The starting design is a 123-residue nanobody that sits against a largely helical face of a DUF1493 family protein from Gammaproteobacteria. Every structure and outcome here is computed, and none has been measured.

Target sequence: MKPMLPTDDDTNIFFDKVVFLLQDNFGYSEVMASNLVHEYYEFFRDAESCDSINVPVQDDDFFFHESARGMALRIYYYLVLKADPDPHAFMKWRASLWRSKN

Starting design: QVQLVETGGGLVQPGGSLRLSCTASGFYILFASMNWVRQAPGKGLEWLSGISSLSRTTYYVDSVKGRFTISRDNAKNTLYLQMNSLQPDDTAVYFCAREDYIPASDSGAMVYWGQGTQVTVSS

Numbering is sequential along each chain and follows no antibody scheme. CDR1 makes most of the contacts: binder Phe27, Phe31 and Ala32 surround target Lys82, joined by Arg98 of CDR3. Binder Tyr28 forms a backbone hydrogen bond with that lysine and lies along target Ala83 to Pro85, while binder Leu30 rests against target Phe43 and Ile53. Leu54 of CDR2 meets target Glu39, Phe43 and Leu79, and Tyr101 of CDR3 touches target Met32.

Step 1. L54I+A104G, checked in silico, looks like an upgrade and becomes the current lead. Binder Ile54 keeps target Glu39 but trades Phe43 and Leu79 for Glu42. Binder Gly104 makes a backbone hydrogen bond with target Gly27, where alanine had no stable contact. Binder Phe31 also reaches target Phe43, and binder Arg56 gains salt bridges to target Asp46 and Glu48. The wider footprint probably helps, though neither swap can be credited alone.

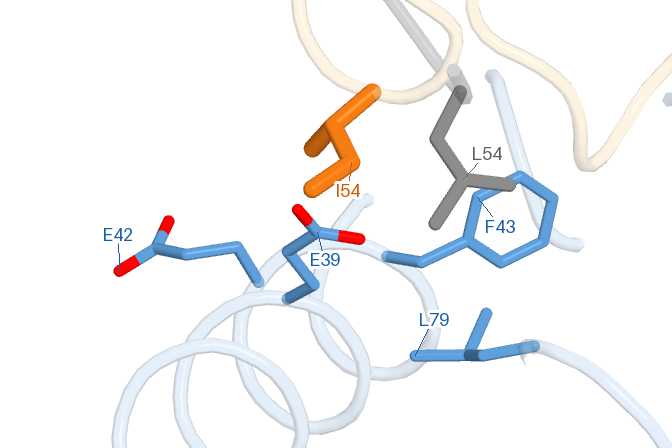
L54I beside target Glu39, Glu42, Phe43 and Leu79, with the old side chain gray, the new one orange and target residues blue. These views use one predicted model apiece and draw its polar contacts as dashes; the discussion ignores those that don't recur across predictions.

Step 2. The model suggests that F31Q+S105N leaves affinity far lower than the current lead's. The variant cannot be placed reliably. Binder Phe31 had nestled among target Phe43, Tyr78, Lys82 and Pro85, and polar glutamine likely suits that greasy patch poorly. The other swap may also disturb binder Ser105's backbone hydrogen bond to target Ser29.

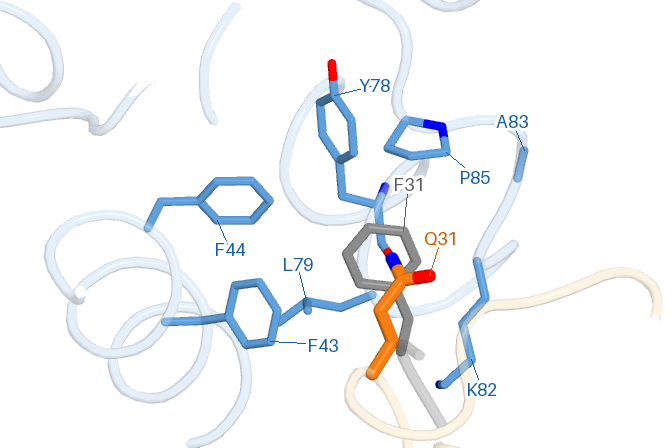
F31Q among target Phe43, Tyr78, Lys82 and Pro85.

Step 3. Y101R+I102S is predicted to be roughly neutral for affinity and is not kept. In the current lead, Tyr101 lies against target Met32, Asn35 and Leu36 and hydrogen-bonds to Glu39. Arginine keeps Met32, forms a salt bridge with Glu39 and adds a backbone hydrogen bond to target Tyr28, while binder position 102 stays peripheral. Lost hydrogen bonds from binder Arg56, Gly104 and Ser105 may cancel those gains.

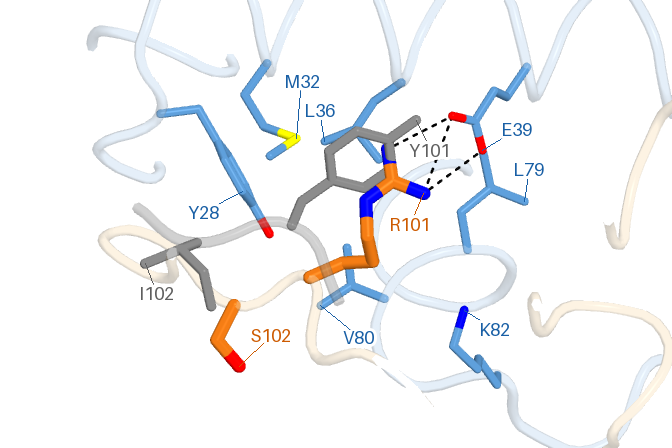
Y101R+I102S near target Tyr28, Met32 and Glu39.

Step 4. Predicted binding by the R98Y+S107I variant trails the current lead's by a wide margin, with no dependable pose. Binder Arg98 had leaned on target Lys82, whereas binder Ser107 only grazed target Met32. A rigid ring beside the lysine is the likelier problem, but the swaps are not separated.

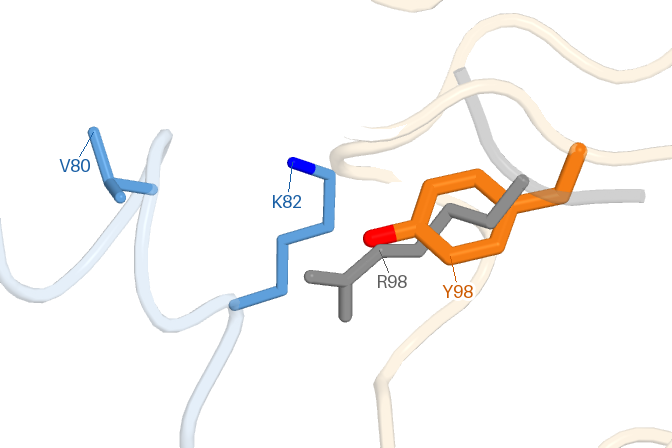
R98Y beside target Val80 and Lys82.

Step 5. The computed binding call for F31Y+A32V+Y101R is a large loss, and no clear complex emerges. Binder Arg101 was tolerated in step 3, so suspicion falls on CDR1, where an added hydroxyl and a branched valine could crowd target Lys82.

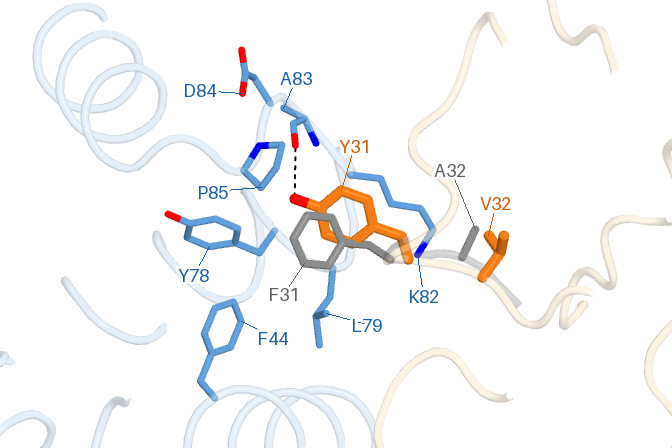
F31Y+A32V near target Tyr78, Lys82 and Pro85.

Step 6. Checked in silico, S53K+R98D looks like a severe downgrade. Binder Ser53 only brushed target Glu39, and binder Arg98 lay against target Lys82. Both new charges seem complementary on paper, yet the binder finds no settled position. Aspartate may be too short to replace arginine's packing.

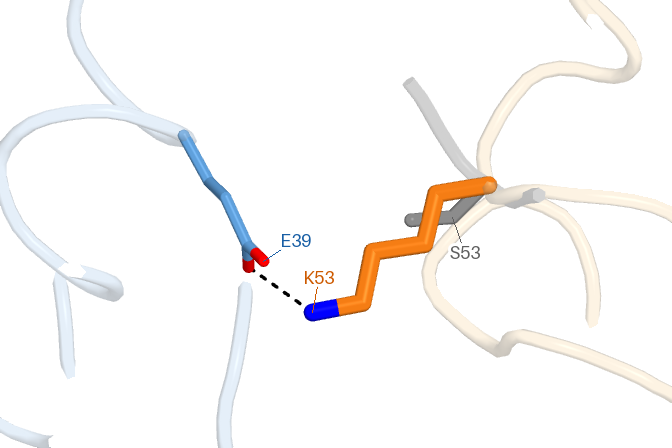
S53K beside target Glu39.

Step 7. The model suggests that Y28F+P103N leaves affinity much lower than before, with the pose uncertain. Binder Tyr28 had hydrogen-bonded to target Asp84, and binder Pro103 had rested on the target's own Tyr28. Losing either the hydroxyl or proline's loop-stiffening ring could be responsible.

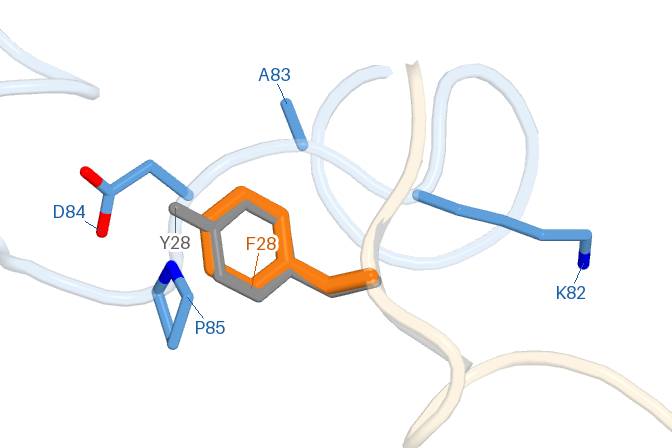
Y28F along target Lys82, Ala83, Asp84 and Pro85.

Step 8. A32S+I54L+I102P is predicted to reduce affinity. Binder Ser32 still touches target Lys82, and binder Leu54 shifts from target Glu39 and Glu42 to Phe43. Binder Pro102 makes little contact itself, but its neighbors Tyr101 and Pro103 lose target Asn35 and Tyr28 respectively, suggesting that it distorts CDR3.

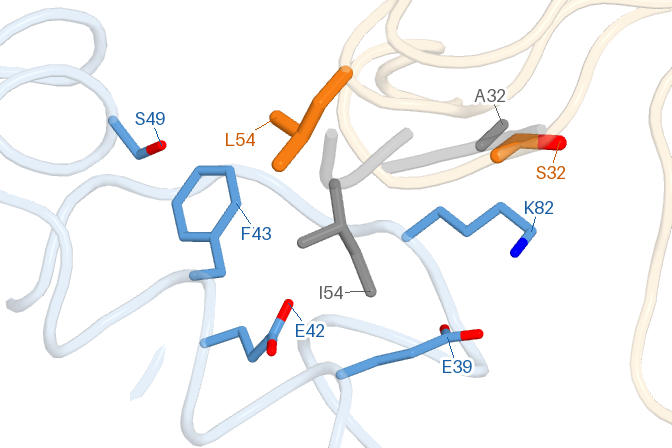
I54L+A32S with target Glu39, Glu42, Phe43 and Lys82.

Step 9. Modelled binding by the F27Y+G104M variant falls far behind the current lead's, and its placement is unresolved. Binder Phe27 had flanked target Lys82, and binder Gly104 had met target Gly27 backbone to backbone. Methionine may obstruct that close approach, though the new hydroxyl could also matter.

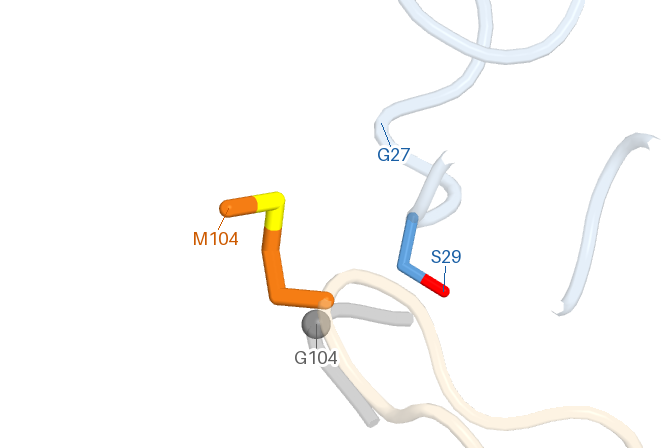
G104M beside target Gly27 and Ser29.

Step 10. The computed call for L30T+Y101N is a loss. Binder Thr30 retains target Phe43 and Ile53, and binder Phe31 now touches Ile53 too. Binder Asn101, however, holds only target Met32, giving up Asn35, Leu36 and Glu39. It seems too short to span this stretch of helix.

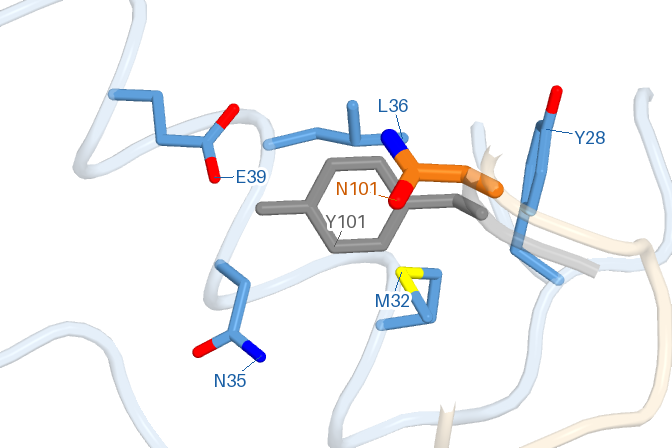
Y101N facing target Met32, Asn35, Leu36 and Glu39.

Step 11. Y101L, checked in silico, looks like a major downgrade, leaving no credible pose. This lone swap shows how sensitive binder position 101 is. Hydrophobicity is apparently not enough: branched leucine offers neither a flat face for target Met32 and Leu36 nor a polar partner for Glu39.

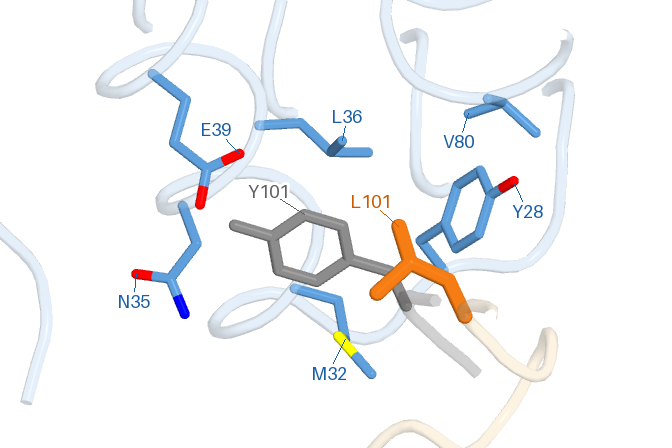
Y101L facing target Met32, Asn35, Leu36 and Glu39.

Step 12. The model suggests that L30F+D100N leaves affinity far lower, and it yields no firm arrangement. Binder Leu30 had fitted against target Phe43 and Ile53, where a phenyl ring may be too bulky. Binder Asp100 hardly reached target Lys82, but its charge could still have helped.

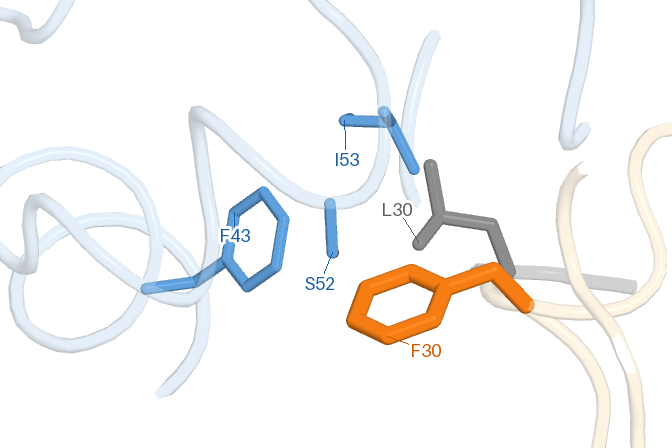
L30F beside target Phe43, Ser52 and Ile53.

Step 13. The Y101F substitution is predicted to enhance affinity, and this variant becomes the current lead. Binder Phe101 keeps target Met32, Asn35 and Leu36 and now lies against Glu39 without hydrogen-bonding to it. The ring appears to be what counts, and dropping the hydroxyl may spare the cost of stripping water from it.

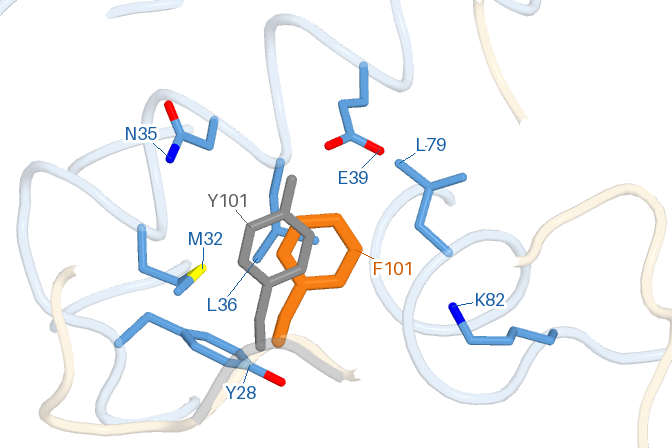
Y101F facing target Met32, Asn35, Leu36 and Glu39.

Step 14. Predicted binding by the F101Y+I102S+P103V variant trails the current lead's badly, with no trustworthy pose. It undoes the previous gain and removes the binder proline that sat on target Tyr28. Since I102S was tolerated in step 3, losing the proline plausibly explains much of the drop.

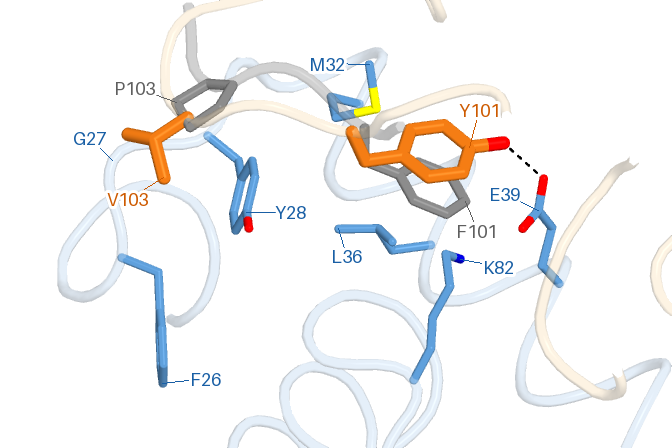
F101Y+P103V near target Tyr28, Met32, Leu36 and Glu39.

Step 15. The computed call for E99I+D106G is a heavy loss, and the complex is poorly defined. Binder Asp106 had hydrogen-bonded to target Ser29 and touched Val31; glycine removes that side chain and may loosen the loop. Binder Glu99 only skimmed target Lys82, so contacts say little about its share.

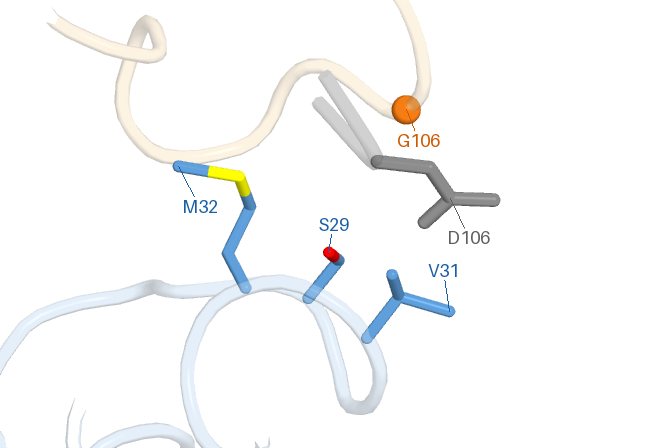
D106G beside target Ser29, Val31 and Met32.

Step 16. Checked in silico, Y28F+F101H+G108P looks like an upgrade and becomes the current lead. Binder Phe28 keeps tyrosine's contacts with target Lys82 to Pro85, which points to P103N as the trouble in step 7. Binder His101 gives up target Asn35 but holds a ring against Met32 and Leu36 while hydrogen-bonding to Glu39. Binder Pro108 only grazes target Met32, as glycine did, and may stiffen CDR3. The gain cannot be assigned to one swap.

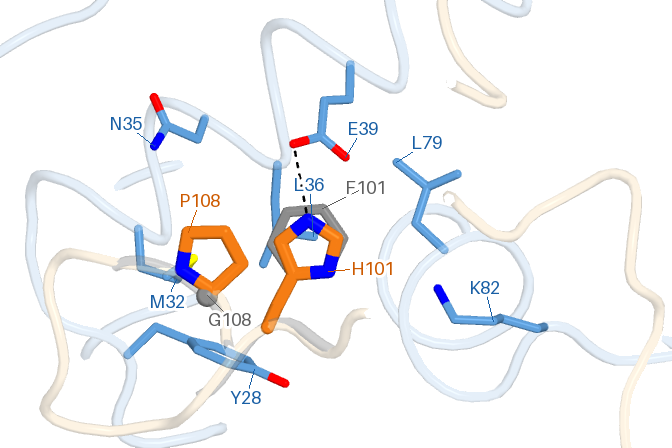
F101H+G108P near target Met32, Leu36 and Glu39.

Step 17. The model suggests that F27Y+G104A leaves affinity far lower than before. Both binder positions keep their partners, target Lys82 and Gly27 respectively, but CDR1 shifts. Binder Leu30 exchanges target Ile53 for Pro85, and binder Phe31 gains target Phe44 and Leu79 while losing its backbone hydrogen bond to Lys82. These changes do not readily explain so large a drop.

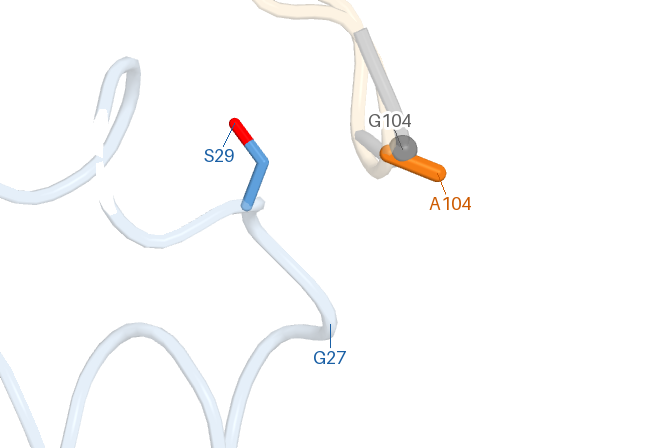
G104A beside target Gly27 and Ser29.

Step 18. F28Y+H101Y+S105P is predicted to reduce affinity. Binder positions 28 and 105 keep their contacts, binder Tyr101 regains target Asn35, and binder Pro108 settles onto target Met32. The visible cost is more distant: binder Arg56 loses its salt bridge to target Glu48, which may outweigh the added packing.

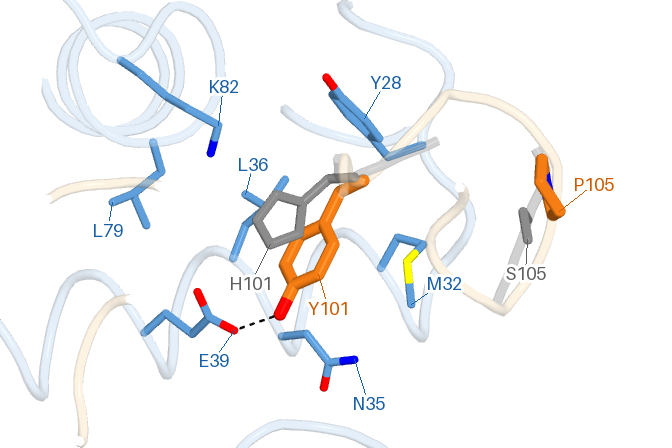
H101Y+S105P with target Met32, Asn35, Leu36 and Glu39.

The best design overall comes from step 16 and carries Y28F+L54I+Y101H+A104G+G108P. It is predicted to bind far better than the start, with moderate confidence in its modelled interface.

Final design: QVQLVETGGGLVQPGGSLRLSCTASGFFILFASMNWVRQAPGKGLEWLSGISSISRTTYYVDSVKGRFTISRDNAKNTLYLQMNSLQPDDTAVYFCAREDHIPGSDSPAMVYWGQGTQVTVSS

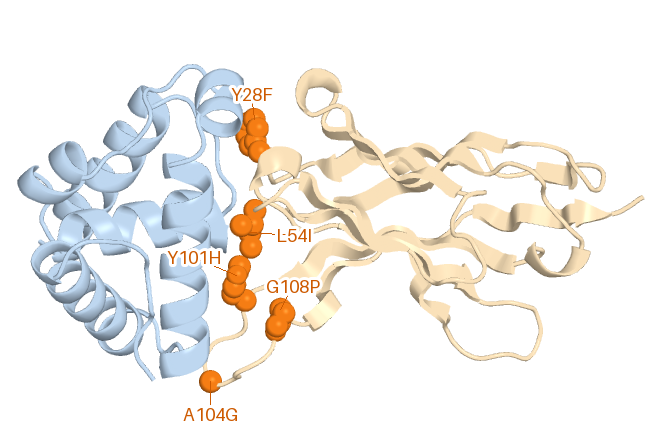
The whole final complex, with the target pale blue, the binder pale orange and side chains that differ from the start as orange spheres.

The predictions favor a binder that encloses target Lys82 and covers the nonpolar patch beside it. That means phenylalanines at binder positions 27 and 31, an aromatic ring at 28, leucine at 30, a small alanine at 32 and a long arginine at 98. In CDR2, they favor Ile54 against target Glu39 and Glu42, with binder Arg56 pairing with target Asp46 and Glu48.

Along the target helix from Met32 to Glu39, the clearest preference is for a flat ring at binder position 101, either phenylalanine or, alongside Phe28 and Pro108, histidine. Binder Pro103, Gly104, Ser105 and Asp106 are best kept to follow the target from Gly27 to Val31. The predictions argue directly against leucine at binder position 101. Less certainly, because those swaps came in combinations, they disfavor a short polar residue there, added hydroxyls on binder Phe27 or Phe31, more bulk at binder positions 30, 32 or 104, and replacing binder Arg98 or Pro103.